The target was the HigA family addiction module antidote protein from Pseudomonadota, with the sequence: MHMHNPAHPGEILKDWLDDLDQTIAGFADRIDVSRTTMSKIINGHSRVTADVDLRLAAALGTTEGYWLRIQTQRDLWEAKQQARPNIQRLALAA

The starting nanobody, numbered sequentially along its chain, was: QVQLVESGGGLVQAGGSLRLSCAASGSTSSIMTMGWYRQAPGKERELVAAISRKGRPTYYADSVKGRFTISRDNAKNTVYLQMNSLKPEDTAVYYCAARPFTTLDPYWGQGTQVTVSS

All structures and binding changes came from computational modelling of the interface, and none was measured.

The first variant combined S to I at position 52, in CDR2, with F to L at position 101, in CDR3. S52 had hydrogen bonded to target D19, while F101 lay against target W16, G61 and T62 and paired its backbone with that of T63. The pair was computed to be strongly favorable, and this became the parent sequence. I52 packed against D15 and D19, L101 kept W16 and the backbone bond, and binder R53 and K54 gained salt bridges to target D19 and D18, respectively. A better fit of CDR2 against this acidic helix may have contributed, although neither mutation was tested alone.

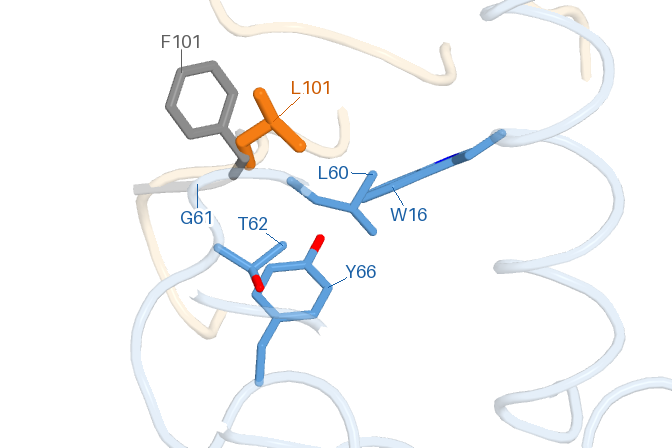
F to L at position 101, with the old side chain gray, the new one orange, and target W16, L60, G61, T62 and Y66 blue. Each close-up shows one of several predicted models, with close polar atoms joined by dashes; a bond that most other predictions lack is treated as absent in the text.

Next came I to L at position 52 and R to K at position 99. I52 had rested on target D15 and D19, and R99, in CDR3, on target I12 and W16. The mutations were predicted to be very harmful. No reliable complex emerged, so contacts could not explain the loss, but preserving hydrophobicity and charge was apparently not enough.

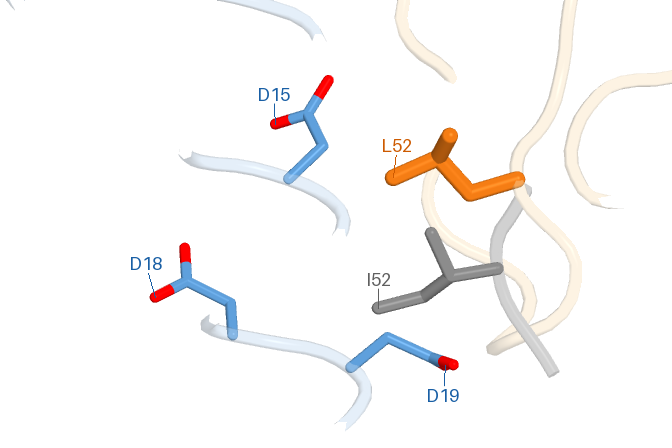
I to L at position 52, beside target D15, D18 and D19.

L to V at position 104 shortened a CDR3 side chain that had touched target T63, Y66 and R69. This mutation was predicted to be helpful and was carried forward. V104 retained Y66 and R69 but left T63, as did the backbone hydrogen bond from binder T102. Since contacts were only lost, the benefit may have reflected an easier fit for the compact valine.

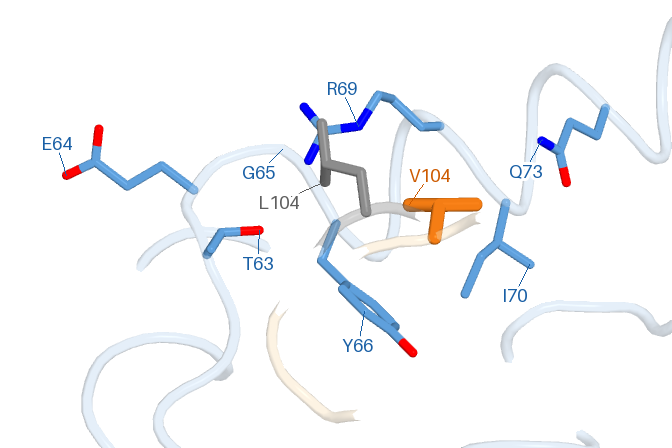
L to V at position 104, with target residues including T63, Y66 and R69.

L to G at position 101 was then paired with V to I at position 104. In the parent sequence, L101 contacted target W16 and T62, and V104 contacted target Y66 and R69. The computed effect was strongly unfavorable. G101 offered only a backbone bond to target T63, I104 reached only R69, and binder T33 and R99 lost their hold on W16. Removing the leucine plausibly loosened the packing around that tryptophan, though isoleucine may also have fitted poorly.

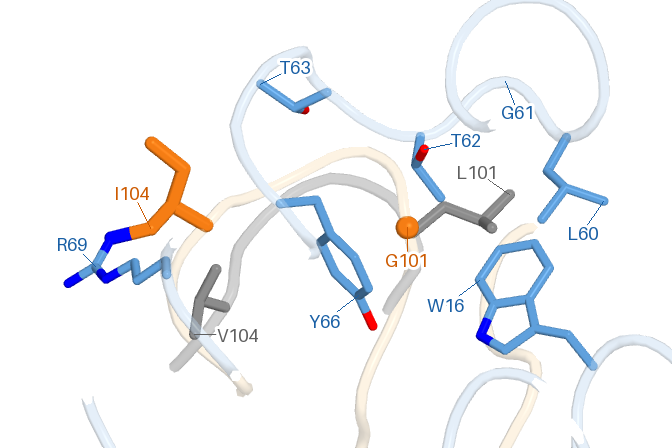
L to G at position 101 and V to I at position 104, near target W16, T62, Y66 and R69.

Another variant carried I to G at position 52 and T to E at position 102. I52 had spanned target D15, D18 and D19, whereas T102, in CDR3, only grazed target T63 and Y66. Together the mutations were predicted to be very harmful. E102 made a backbone hydrogen bond to T63, but G52 scarcely reached D19, and binder R53 lost its salt bridge there. Glycine probably left CDR2 less supported against the helix.

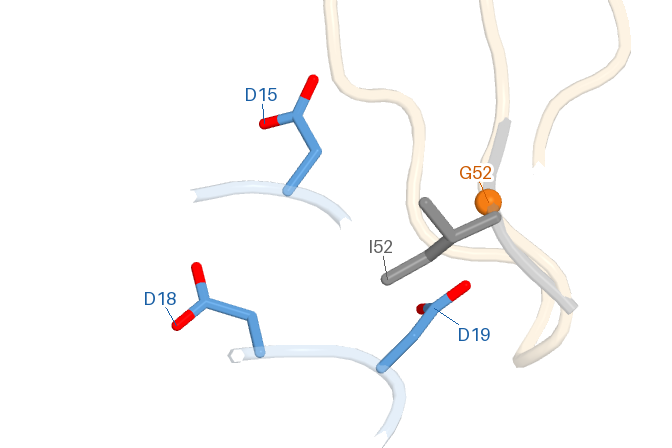
I to G at position 52, facing target D15, D18 and D19.

T to D at position 33, in CDR1, accompanied D to A at position 105, in CDR3. T33 had hydrogen bonded to target W16, and D105 had marginal contact with target Q73. The variant was computed to be highly unfavorable. D33 kept the hydrogen bond and A105 made no lasting contact, while binder K54 lost its bridge to target D18 and L101 separated from target T62. Partly burying a charge beside the tryptophan may have been costly.

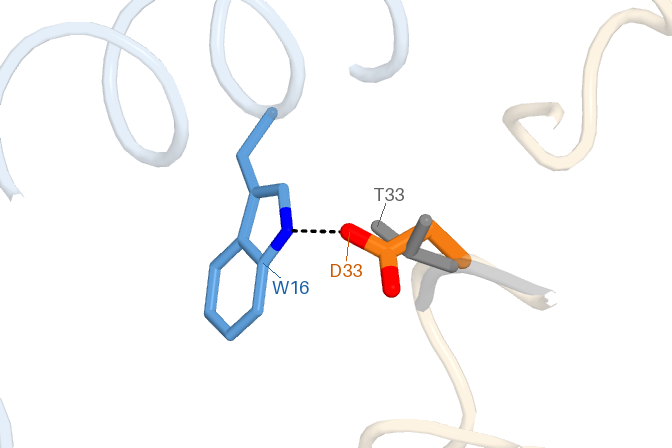
T to D at position 33, next to target W16.

T to R at position 103 and P to L at position 106 altered peripheral CDR3 residues: T103 had brushed target Y66, and P106 had no consistent partner. The combination was computed to be favorable, and both mutations entered the parent sequence. R103 lightly touched target T63 and Y66, and L106 just reached target M3. Such faint contacts did not explain the gain, which might have arisen from loop shape.

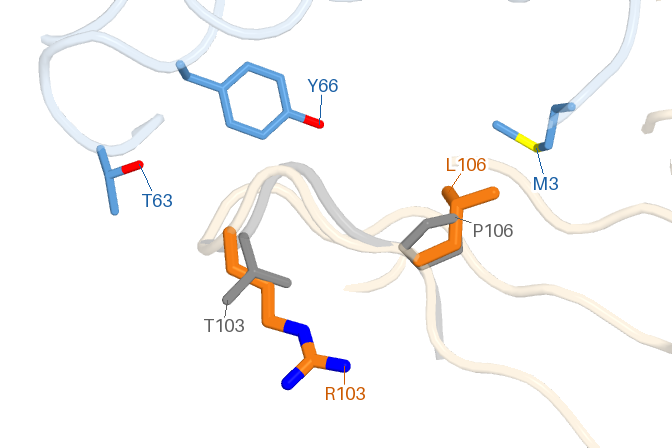
T to R at position 103 and P to L at position 106, with target M3, T63 and Y66.

In CDR2, K to E at position 54 was combined with R to V at position 56. K54 had formed salt bridges with target D18 and D21 and hydrogen bonds with D18 and D19, and R56 had also bridged to D18. The predicted effect was severely harmful. The nanobody could not be placed with confidence, plausibly because positive charges facing the aspartates had been removed and a repelling one introduced.

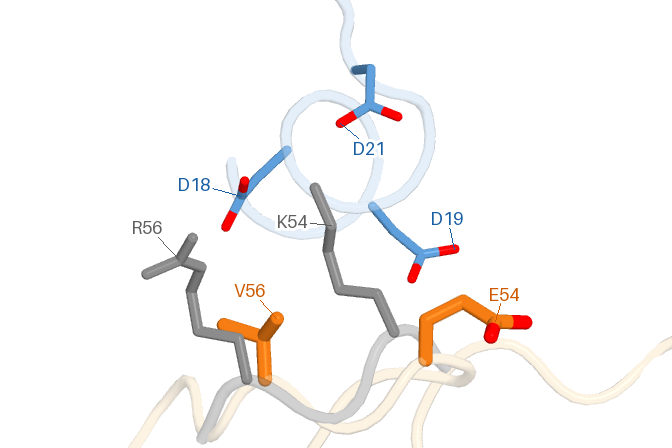
K to E at position 54 and R to V at position 56, overlaid on the parent pose by target D18, D19 and D21.

The following variant introduced T to M at position 33 and T to L at position 102, replacing a hydrogen bond partner of target W16 and a residue that skimmed target T63. It was computed to be strongly unfavorable. M33 lay against target D15 and W16, and L102 packed against and hydrogen bonded to T63, but binder L101 lost its backbone bond there. The added packing apparently did not repay the polar interactions it displaced.

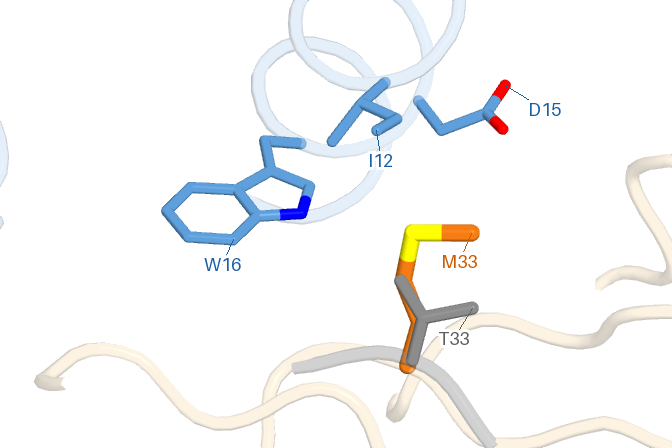
T to M at position 33, among target I12, D15 and W16.

R to F at position 53 was tested with R to S at position 99. R53 had engaged target D19 through its backbone and its charged side chain, while R99 covered target I12 and W16. These mutations were predicted to be highly harmful. No dependable structure was obtained, leaving the loss of charge pairing and of a long packing side chain as possible causes.

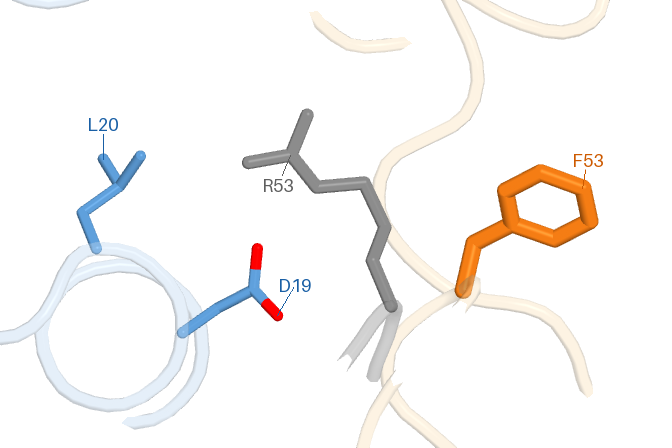
R to F at position 53, superimposed on the parent pose near target D19 and L20.

R to F at position 99 and R to P at position 103 replaced the arginine lying on target I12 and W16 and the one loosely adjoining target T63 and Y66. The outcome was computed to be very unfavorable. F99 retained only I12, and a backbone hydrogen bond to T63 appeared at P103 while that of binder L101 disappeared. A rigid ring may have followed the surface less well than arginine, and proline may have reshaped the loop.

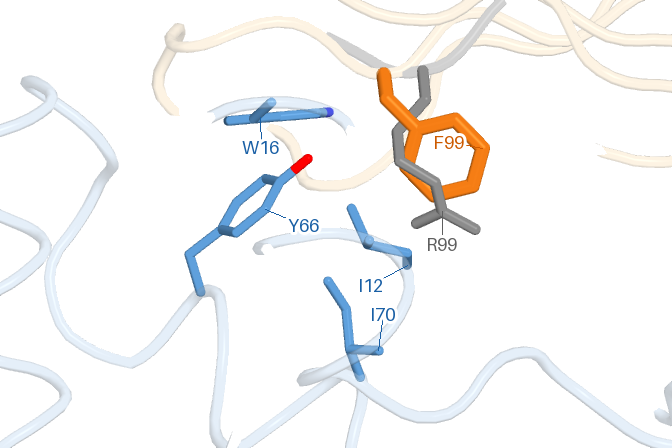
R to F at position 99, with target I12, W16, Y66 and I70.

R to Y at position 53 came with D to E at position 105. R53 had been paired with target D19, whereas D105 had no stable contact in this parent sequence. The variant was predicted to be very harmful. Its binding geometry was uncertain, but losing the salt bridge to D19 offered a reasonable explanation.

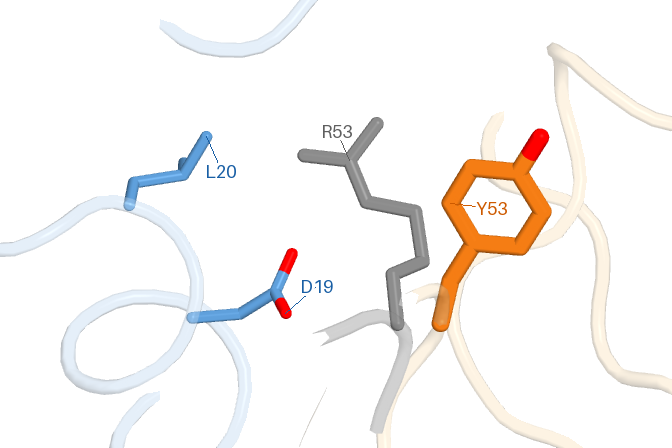
R to Y at position 53, laid onto the parent pose beside target D19 and L20.

V to L at position 104 restored the original residue where valine had rested against target Y66 and R69. This single mutation was computed to be strongly unfavorable. L104 held only R69, the backbone bond to target T63 shifted from binder L101 to T102, and binder K54 lost its bridge to target D18. The longer side chain seemed to disturb the seating of CDR3, consistent with the earlier preference for valine.

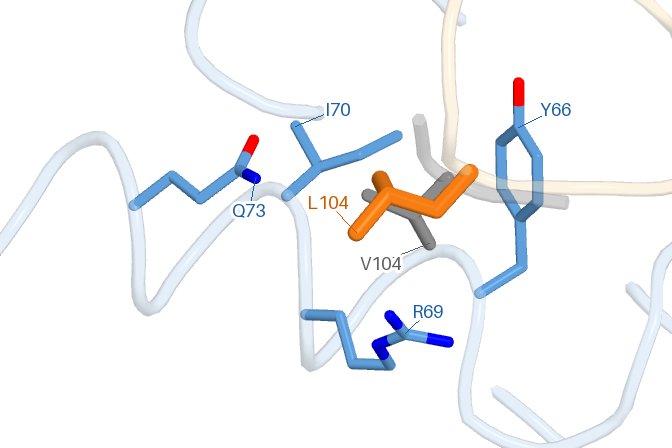
V to L at position 104, against target Y66, R69, I70 and Q73.

V to R at position 104 changed the same contact with target Y66 and R69. Arginine was predicted to be severely harmful. No trustworthy arrangement of the complex was found, but a long, positive side chain probably suited neither the available space nor the like charge of R69.

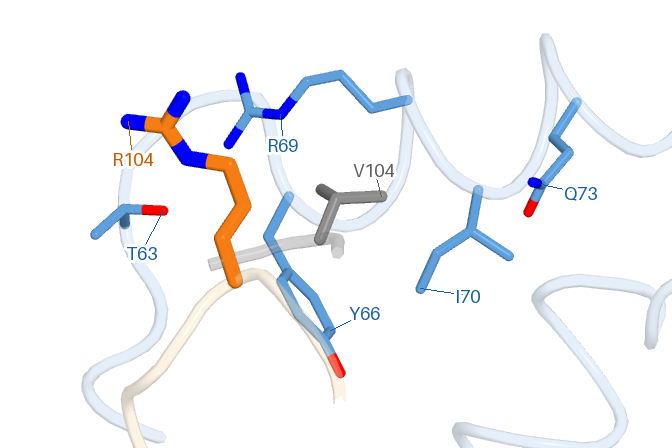
V to R at position 104, near target T63, Y66 and R69.

R to K at position 56 was joined by R to Y at position 103. R56 had bridged to target D18, and R103 had grazed target T63 and Y66. The pair was computed to be unfavorable. K56 preserved the salt bridge and Y103 brushed Y66, but binder L101 lost its backbone bond to T63. A shift in CDR3 was one possible cause, although a cost from lysine could not be excluded.

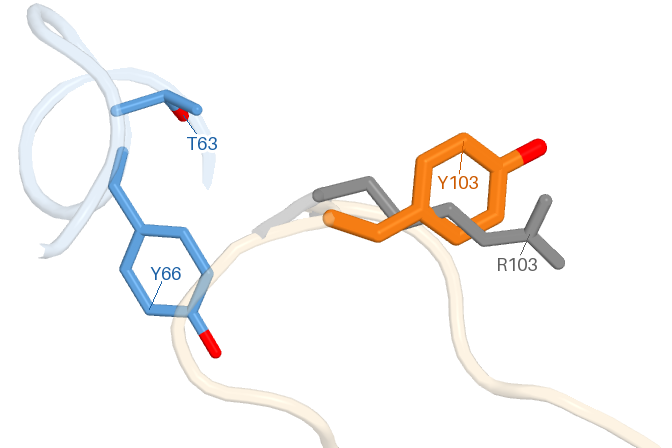
R to Y at position 103, beside target T63 and Y66.

I to L at position 52 and R to W at position 56 altered the CDR2 residues that had, respectively, covered target D15, D18 and D19 and formed a salt bridge with D18. The predicted result was highly harmful. L52 no longer reached D18, W56 merely leaned on it, and binder K54 lost its bridge as well. Aromatic packing was probably a poor substitute for charge pairing at this aspartate.

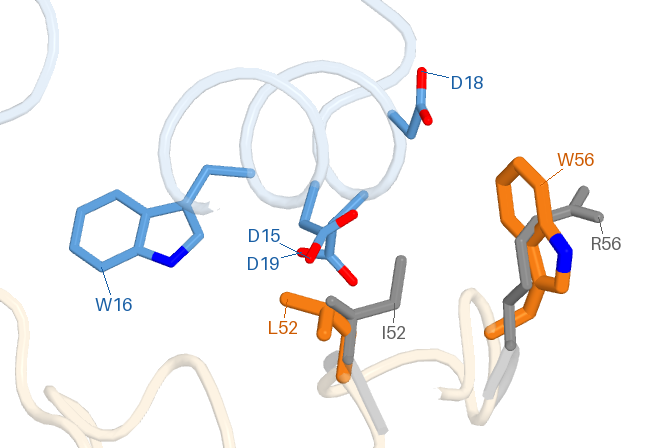
I to L at position 52 and R to W at position 56, with target D15, W16, D18 and D19.

R to T at position 53 was combined with L to M at position 101. R53 had gripped target D19, and L101 had contacted target W16, T62 and the backbone of T63. The mutations were predicted to be harmful. M101 kept those contacts and added target L60, but T53 hardly met D19, and binder I52 and K54 lost their contacts with target D18. The weakening of CDR2 likely outweighed any benefit from methionine.

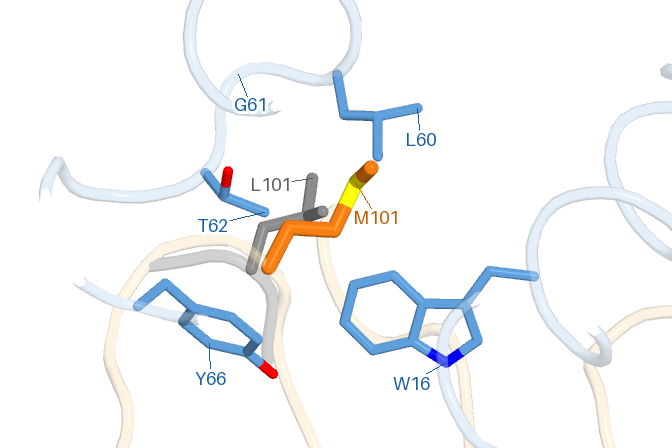
L to M at position 101, among target W16, L60, G61, T62 and Y66.

R to M at position 99 and L to S at position 101 changed residues that both lay on target W16, with R99 also touching target I12, and L101 target T62 and T63. This variant was computed to be very unfavorable. M99 reproduced the packing of arginine, whereas S101 kept W16 but lost T62 and the backbone bond to T63. Small, polar serine may have filled the site poorly, though the lost charge could also have mattered.

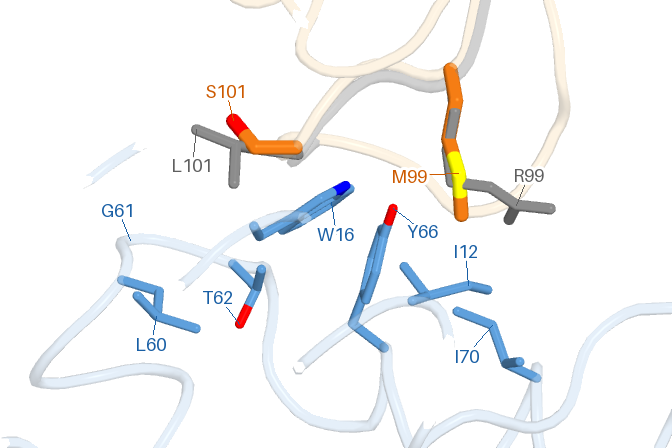
R to M at position 99 and L to S at position 101, near target I12, W16 and T62.

T to N at position 58 replaced a CDR2 residue that had packed against target D15. On its own, the mutation was predicted to be very harmful. N58 kept that contact and added a hydrogen bond, yet binder R53 lost its packing against target D19, and L101 its backbone bond to target T63. Accommodating asparagine may have shifted the nanobody at the expense of other interactions.

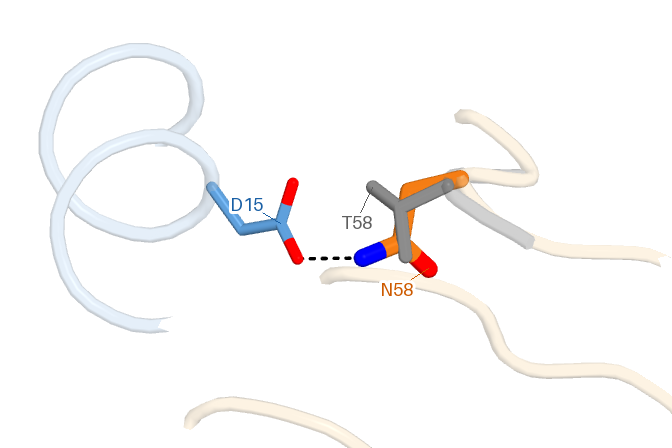
T to N at position 58, next to target D15.

The best design overall carried S to I at position 52, F to L at position 101, T to R at position 103, L to V at position 104 and P to L at position 106. Together these mutations were computed to be strongly favorable relative to the start, and the interface was predicted with confidence. Its sequence was: QVQLVESGGGLVQAGGSLRLSCAASGSTSSIMTMGWYRQAPGKERELVAAIIRKGRPTYYADSVKGRFTISRDNAKNTVYLQMNSLKPEDTAVYYCAARPLTRVDLYWGQGTQVTVSS

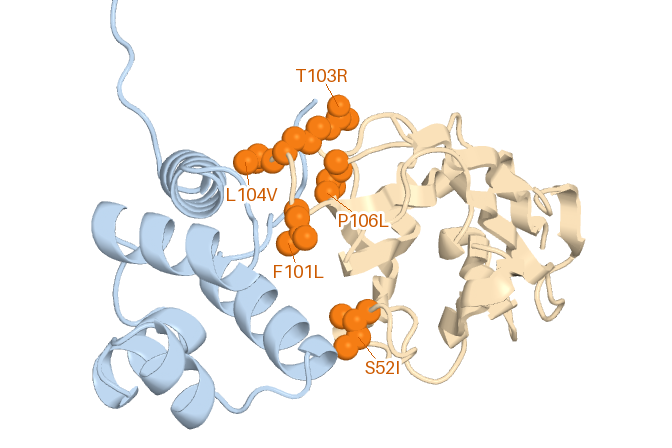
The final complex, with the target pale blue, the binder pale orange, and side chains differing from the start as orange spheres.

Overall, the predictions favored a positively charged CDR2, with R53, K54 and R56 facing target D18, D19 and D21, and the branched I52 and T58 packed against the same helix. Around target W16 they favored a small, neutral hydrogen bonding residue at position 33, arginine at 99 and an aliphatic side chain at 101, whose backbone paired with target T63. The clearest preference in CDR3 was for compact valine at 104, against target Y66 and R69. Framework residues Y37, E44, R45 and W108 contacted the target's N terminus but were never varied. The predictions disfavored leucine or arginine at 104 and asparagine at 58 and, on the weaker evidence of paired mutations, removing positive charge from CDR2, replacing T33 or R99, or placing very small residues at 52 or 101. An added local contact was generally not favored when established contacts elsewhere were lost with it.